An arginine on a loop sits at the heart of this site on the target, a DUF538 family protein from Magnoliopsida. Around it lie a helical patch and a set of strands bearing a tryptophan and two tyrosines. The binder is an antibody Fv. All structures and binding effects here are computed, and none is measured.

Target sequence: MKMATALLEEFGLPLGLLPLAEVIEVGFVRATGYMWITQRKKVEHRFKMVSKQVSYDAEITGYVKAKCIKKLKGVKAKELMLWPPVNEITVDHPPTGKIHFKSLAGVTKTFPVEAFAAGQ

Starting design: VH: QVQLVQSGAEVKKPGSSVKVSCKASGGNFRRDNIHWVRQAPGQGLEWMGIIIVARDKPYYNQRFKGRVTITADESTSTAYMELSSLRSEDTAVYYCAREESAIRKRQDMDVWGQGTLVTVSS VL: DIVMTQTPLSLSVTPGQPASISCRSSQSLDEDDGSSSVHWYLQKPGQSPQLLIYEVSNRFSGVPDRFSGSGSGTDFTLKISRVEAEDVGVYYCMQYSYGSVTFGQGTKLEIK

Predicted starting complex, target first:
Amino acid sequence: MKMATALLEEFGLPLGLLPLAEVIEVGFVRATGYMWITQRKKVEHRFKMVSKQVSYDAEITGYVKAKCIKKLKGVKAKELMLWPPVNEITVDHPPTGKIHFKSLAGVTKTFPVEAFAAGQ
Amino acid sequence: QVQLVQSGAEVKKPGSSVKVSCKASGGNFRRDNIHWVRQAPGQGLEWMGIIIVARDKPYYNQRFKGRVTITADESTSTAYMELSSLRSEDTAVYYCAREESAIRKRQDMDVWGQGTLVTVSS
Amino acid sequence: DIVMTQTPLSLSVTPGQPASISCRSSQSLDEDDGSSSVHWYLQKPGQSPQLLIYEVSNRFSGVPDRFSGSGSGTDFTLKISRVEAEDVGVYYCMQYSYGSVTFGQGTKLEIK
Repeated sequence: MKMATALLEEFGLPLGLLPLAEVIEVGFVRATGYMWITQRKKVEHRFKMVSKQVSYDAEITGYVKAKCIKKLKGVKAKELMLWPPVNEITVDHPPTGKIHFKSLAGVTKTFPVEAFAAGQ
Repeated sequence: QVQLVQSGAEVKKPGSSVKVSCKASGGNFRRDNIHWVRQAPGQGLEWMGIIIVARDKPYYNQRFKGRVTITADESTSTAYMELSSLRSEDTAVYYCAREESAIRKRQDMDVWGQGTLVTVSS
Repeated sequence: DIVMTQTPLSLSVTPGQPASISCRSSQSLDEDDGSSSVHWYLQKPGQSPQLLIYEVSNRFSGVPDRFSGSGSGTDFTLKISRVEAEDVGVYYCMQYSYGSVTFGQGTKLEIK
């Protein structure tokens, strides 16, 4: 958990974006931007401010850049009766107070950044 | 302290292959990423690729794609670089170097092996 | 695909005098947070390279404070405030980006 939070902080992402439980391993390779997080089991979390349910698989991978995670795997956001995979998460720069979730299918949903702050 | 110890010098014929080993000690090999860098005589440093040990995931410099294979064996804490279809211009010292996968470390290639001279001659 | 160009390629310095090595990238290396992924390495005669400066300006453990780094965008500089005999060798800048790691061609430092 601490190491996943440190990654988010370094790259300017909301500290509550990855509300994981029993984290086993966190890794990051600066030369490639590749990161991986392994947790004991799948976690589901509801972000109250935006009433969104998000699932986090036991294994999460992606490529981290400033204010951005690309080629994200292992994260899904509930839409109606479906769980489309989240492919990309981006915080605006210059800051606008907005964060964007792009599904694998290319659909983008925009939310206030504070909805994903620590403790939310 | 992490140390990287490489296999000994090799003399090879053109068209053959070489496999250089890099054994890590004094750390947690699974948390290490192993770079390979070569240096031709009198020349500068050339990055060949990296392996992410924990994921068994290599990345290659496109200049070497198709000729270089980088692997790792966690049980022996050893990384390998194999270069095939050797040419005289592949004569160089081959280095391994580690990058720690830790998020708060920003020091890429902070520990280097001693180097392995590979000579390709007819 | 990013080229790192070092100048000069060779330096001959009287002991106690300063030295300055420049490294220019073919495109900006600035990140959105103002940081840049540029490292400096020293290869002493007959030795493996060793890390001196990481992320532009941070001295690696055990590196004397006479070594300093600076720069942003495409221009990066390594300075040695007073050159000592142990500083001889070849200095390399290095950049890393998404799947790309490149070194400058090297700057040989000699004592005059």

Binder residues carry H: for the heavy chain or L: for the light chain, while target residues, such as that arginine, R30, have no prefix. Numbering runs sequentially along each chain and follows no antibody scheme. Each trial makes one change to the baseline, the best design so far, and is compared with it.

Trial 1 is H:R55F, in CDR-H2. The arginine lies against Y34 and W36, hydrogen-bonds to Y34 and forms a salt bridge with E59. The predicted verdict is a large loss. With phenylalanine, the Fv cannot be placed reliably on the target. A ring offers neither charge nor a hydrogen-bond donor, which probably matters beside E59 and Y34.

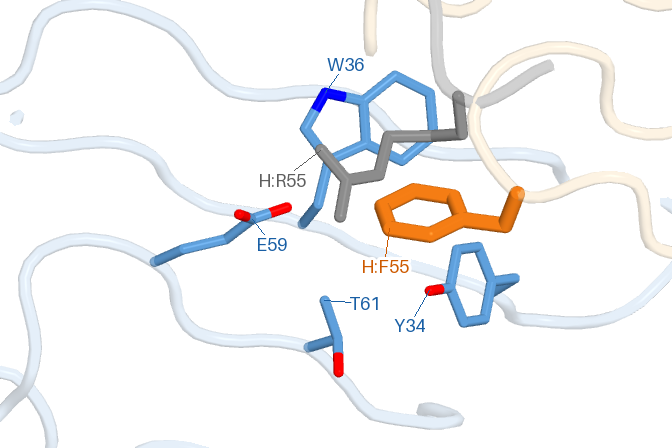
H:R55F beside Y34, W36, E59 and T61, with the old side chain in gray, the new one in orange and target residues in blue. Only one of the repeated predictions is pictured each time, with dashes for its possible hydrogen bonds; only those that persist from model to model count as bonds in the text.

Trial 2 is H:H35I, in CDR-H1, where the histidine only grazes A31. Predicted binding with H:H35I holds, and the baseline stays. Isoleucine finds no consistent partner, although elsewhere L:D32 gains a salt bridge with K67 and L:Y98 meets F11. The histidine seems to contribute little directly.

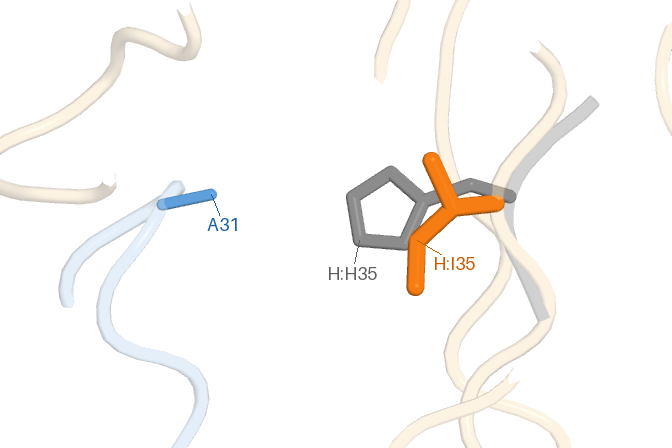
H:H35I, shown with target residue A31.

Trial 3 is H:A54Y, in CDR-H2. The alanine's methyl group rests on W36. The change makes modelled binding far weaker. No dependable arrangement of the complex emerges, so there are no new contacts to read. The likely problem is a large ring in a space suited to a methyl.

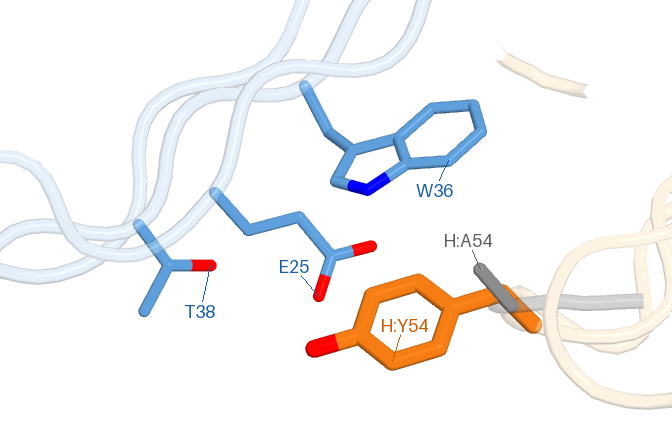
H:A54Y near E25, W36 and T38.

Trial 4 is H:K105S, in CDR-H3. The lysine hydrogen-bonds to R30 through its backbone. The computed verdict is a gain, and H:K105S enters the baseline. Serine makes the same bond, so the contacts do not explain the result. One possibility is that removing a positive charge helps an arginine-rich loop approach R30.

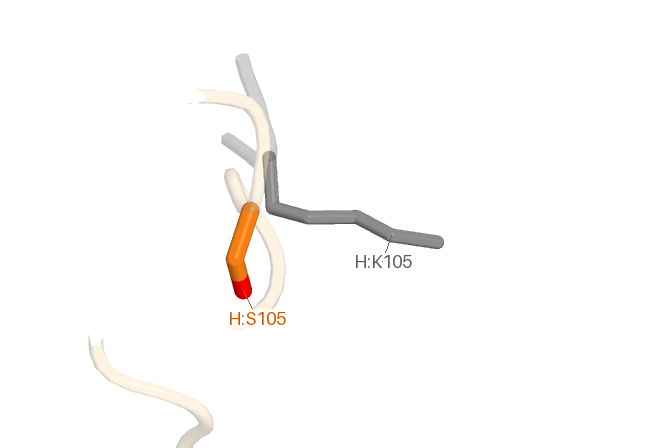
H:K105S, with no target residue near enough to draw.

Trial 5 is H:I103V, also in CDR-H3. The isoleucine sits among M3, L7 and V26, and its backbone bonds to R30. Predicted binding with H:I103V improves, and the change is kept. Valine retains all these contacts with one carbon fewer. This hydrophobic patch between helix and strand may accommodate the shorter branched side chain with less strain.

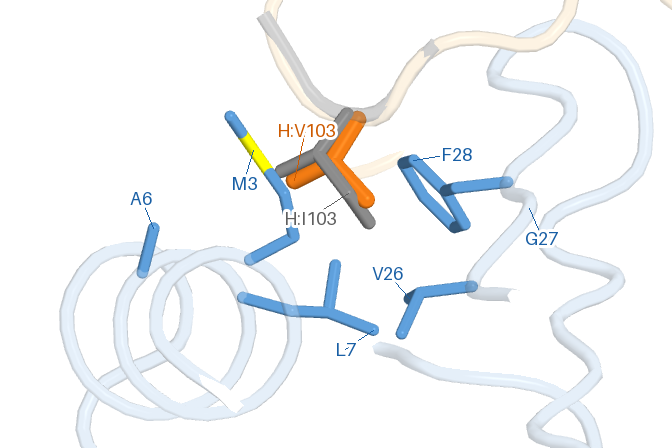
H:I103V among M3, A6, L7 and V26.

Trial 6 is H:N33V, in CDR-H1, where the asparagine leans on V29. H:N33V makes computed binding stronger and is carried forward. Valine also contacts V29, and L:D33 gains a hydrogen bond to the A66 backbone. A nonpolar partner probably suits V29 better than an amide, which pays to shed water and gets no hydrogen bond from that side chain in return.

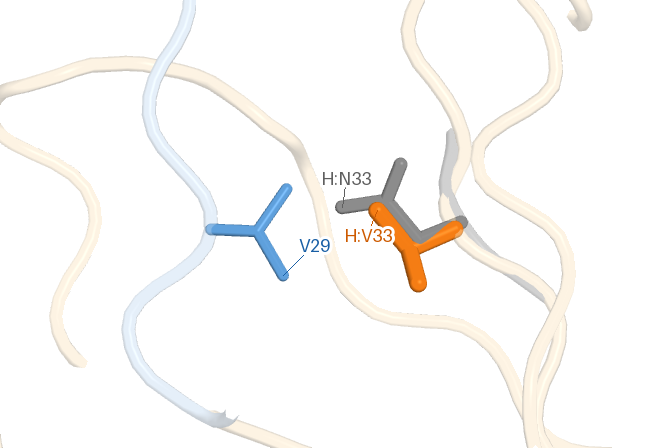
H:N33V next to V29.

Trial 7 is H:S101I, in CDR-H3. The serine touches W36 and shares a backbone-to-backbone hydrogen bond with F28. The change scores as a large predicted loss. Isoleucine contacts G27 and W36, but the F28 bond disappears. So do the H:V103 contact with V26, the H:S105 bond to R30 and the H:R106 salt bridge with E10. The added bulk appears to lever the loop out of position.

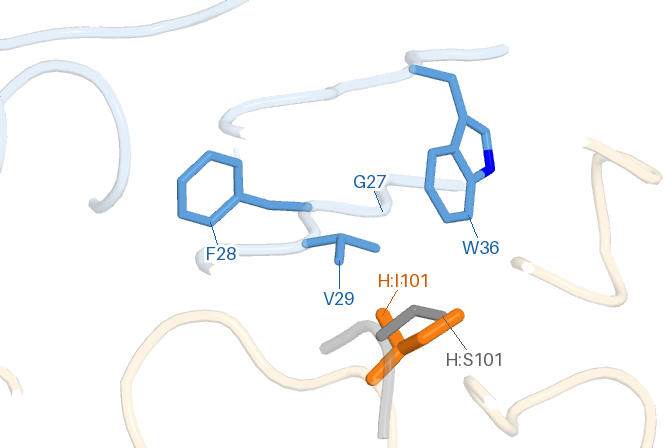
H:S101I with G27, F28, V29 and W36.

Trial 8 is L:Y98K, in CDR-L3. The tyrosine lies along K65, and its backbone bonds to that of A31. Modelled binding with L:Y98K worsens. Lysine merely brushes A31, and L:D33 loses its hydrogen bonds to A66. Placing a positive charge near K65 is a plausible cause.

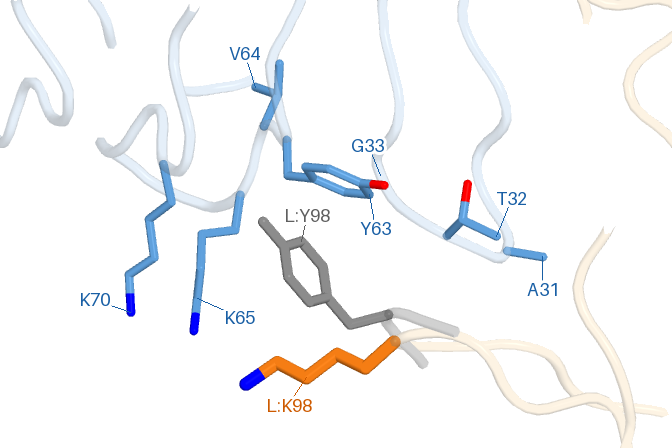
L:Y98K and its target surroundings, including A31, Y63 and K65.

Trial 9 is H:Y59L, in CDR-H2. The tyrosine fits against T32 and Y63 and hydrogen-bonds to Y63. H:Y59L makes predicted binding weaker. Leucine keeps only T32, and hydrogen bonds from H:R55 to Y34 and from L:D33 to the A66 backbone also go. Engaging Y63 seems to need the reach of the ring and its hydroxyl.

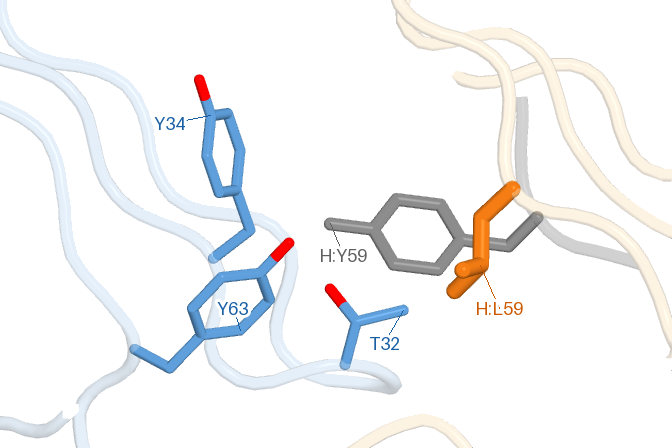
H:Y59L beside T32, Y34 and Y63.

Trial 10 is H:A54L, returning to the alanine that rests on W36. The computed verdict is a loss. Leucine reaches E25 as well as W36, but H:I52 comes away from Y34 and L:D33 drops a bond to A66. Together with the larger penalty for tyrosine, this suggests a tight space where extra bulk disturbs the neighbours.

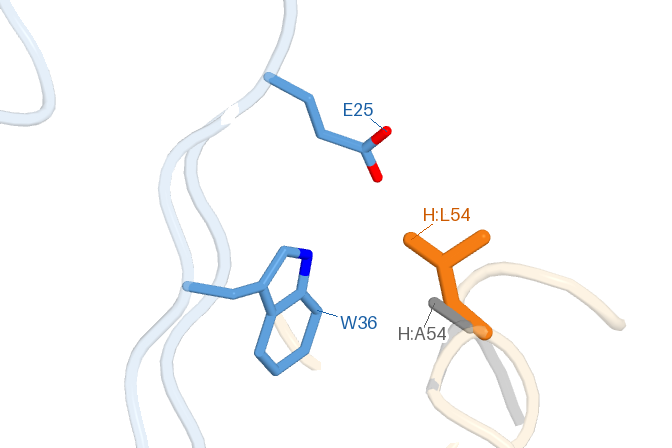
H:A54L with E25 and W36.

Trial 11 is H:R55Q, at the arginine that engages Y34, W36 and E59. Predicted binding with H:R55Q worsens sharply. Glutamine preserves the Y34 hydrogen bond and the contacts with both rings, but makes no salt bridge. The light chain also loses hydrogen bonds to A66 and A31. Since phenylalanine and glutamine are both uncharged, pairing with E59 is probably what sets arginine apart.

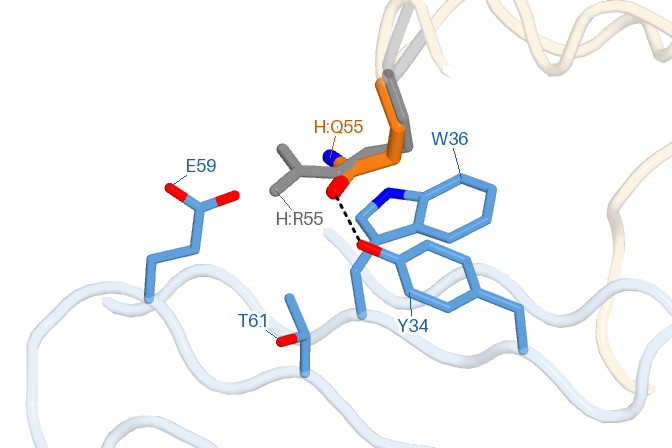
H:R55Q facing Y34, W36, E59 and T61.

Trial 12 is L:Y96N, in CDR-L3, where the tyrosine presses against R30 and A31. The change makes modelled binding weaker. Asparagine hardly reaches either residue, and the H:S105 bond to R30 is lost. CDR-L1 trades its bonds to A66 for contacts with F11 and G12, with L:E31 near the similarly charged E10. The large ring likely helps seat the Fv on the R30 loop.

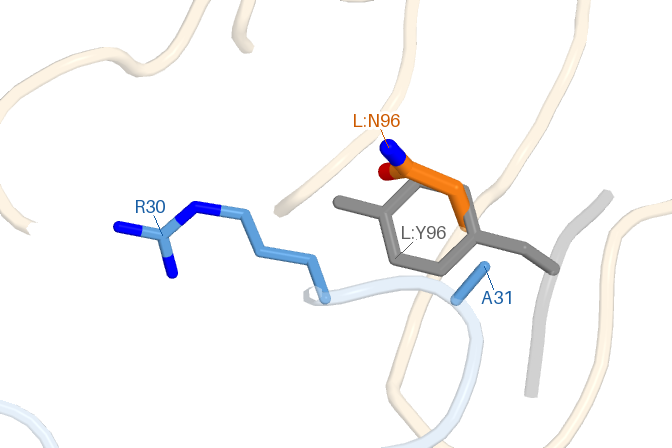
L:Y96N next to R30 and A31.

Trial 13 is L:Y98D, again replacing the tyrosine that contacts K65 and the A31 backbone. The predicted verdict is neutral, so tyrosine stays. Aspartate forms a salt bridge with K65, while the A31 bond and the L:D33 bonds to A66 disappear. The new charge pair may roughly repay those losses, which lysine at this position cannot do.

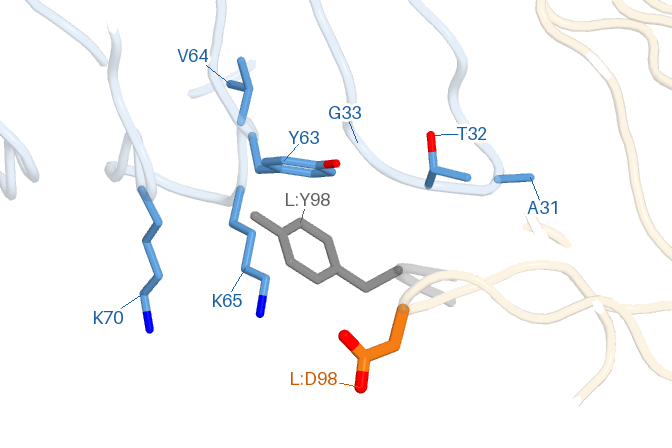
L:Y98D with nearby target residues, including A31, T32 and K65.

Trial 14 is L:D33A, in CDR-L1. The aspartate touches K65 and bonds to the A66 backbone through both its side chain and its own backbone. Computed binding with L:D33A holds, and the baseline is unchanged. Alanine keeps only the backbone bond. The carboxylate apparently adds little, perhaps because water satisfies it about as well as the target does.

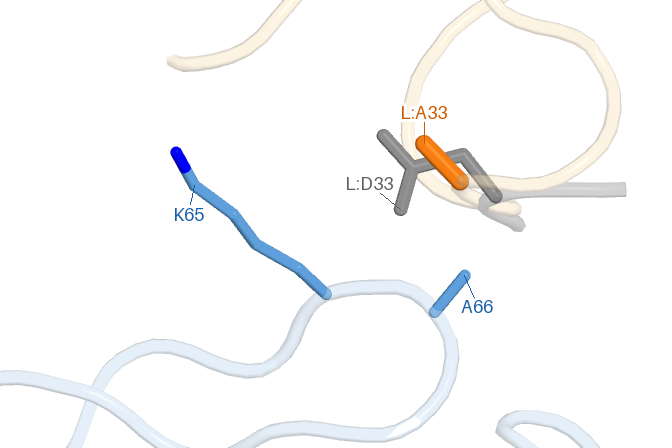
L:D33A beside K65 and A66.

Trial 15 is L:Y98R, at the same tyrosine by K65 and A31. L:Y98R makes predicted binding weaker. Arginine has only glancing contact with A31, T32 and K65, and the L:D33 bonds to A66 are lost. Those bonds also vanish with L:Y98D, which comes out about even, so repulsion from K65 better explains why lysine and arginine fall behind.

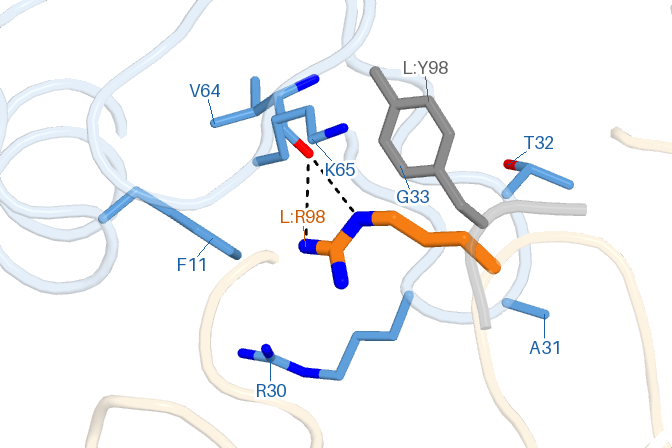
L:Y98R amid F11, A31, T32 and K65.

Trial 16 is H:D108L, in CDR-H3, where the aspartate just skims A31. The change scores as a predicted gain and joins the baseline. Leucine settles against A31, H:E99 adds a hydrogen bond to the A31 backbone, and H:V103 reaches A6, though L:D33 gives up a bond to A66. A nonpolar side chain probably suits the alanine's methyl better than a carboxylate does, and may let the loop sit closer.

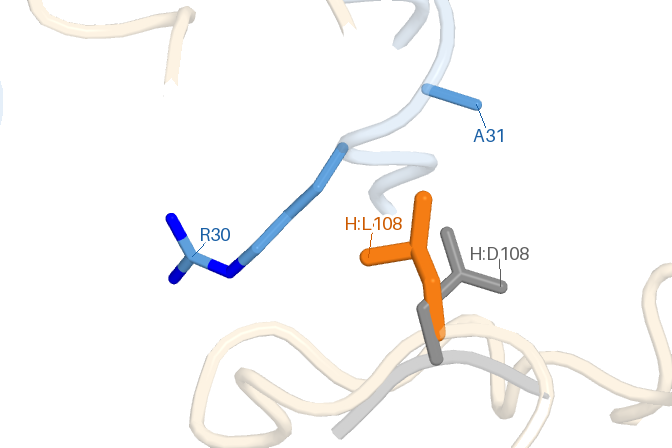
H:D108L near R30 and A31.

Trial 17 is H:E99Y, in CDR-H3. The glutamate hydrogen-bonds to the backbone of R30 and A31. Modelled binding with H:E99Y worsens. Tyrosine makes only faint contact with V29 and A31. H:Q107 picks up bonds to the backbone of F28 and R30, but H:S105 loses its bond to R30 and H:R106 its salt bridge with E10. The ring seemingly cannot replace the carboxylate's hold on the backbone, and the loop rearranges.

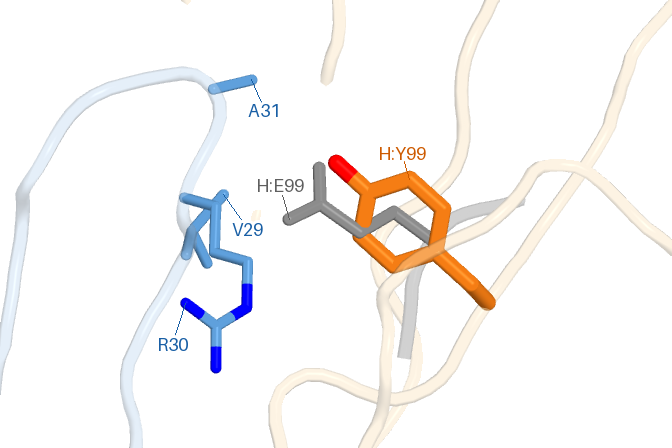
H:E99Y with V29, R30 and A31.

The best design overall is the baseline from trial 16, which carries H:N33V, H:I103V, H:K105S and H:D108L. It is predicted to bind far better than the starting design, and its interface is modelled with confidence.

Final design: VH: QVQLVQSGAEVKKPGSSVKVSCKASGGNFRRDVIHWVRQAPGQGLEWMGIIIVARDKPYYNQRFKGRVTITADESTSTAYMELSSLRSEDTAVYYCAREESAVRSRQLMDVWGQGTLVTVSS VL: DIVMTQTPLSLSVTPGQPASISCRSSQSLDEDDGSSSVHWYLQKPGQSPQLLIYEVSNRFSGVPDRFSGSGSGTDFTLKISRVEAEDVGVYYCMQYSYGSVTFGQGTKLEIK

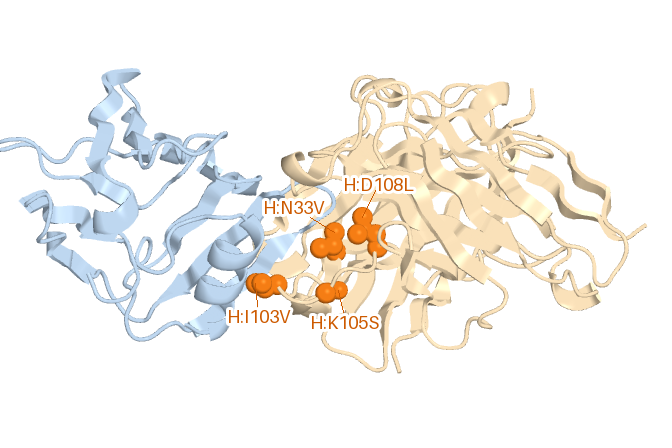
The whole final complex, with the target in pale blue, the binder in pale orange and the side chains that differ from the start as orange spheres.

The predictions favor a binder that holds the R30 loop and the neighbouring strands together. On the strands, they favor arginine at H:55 to pair with E59 while lying across Y34 and W36, and tyrosine at H:59 to reach Y63. At the loop, they favor glutamate at H:99 for the backbone of R30 and A31, with a tyrosine at L:96 alongside. The nonpolar spots prefer aliphatic partners of modest size: valine at H:33 for V29, valine at H:103 for M3, A6, L7 and V26, and leucine at H:108 for A31.

Small residues do best beside W36, with alanine at H:54 and serine at H:101, and serine is preferred to lysine at H:105, where the backbone makes the contact. H:35 and L:33 tolerate the changes tried, and L:98 accepts tyrosine or aspartate. For predicted binding, the things to avoid are bulk at H:54 or H:101, an uncharged residue at H:55, a ring in place of the H:99 carboxylate, smaller replacements for the H:59 and L:96 tyrosines, and a positive charge at L:98 near K65.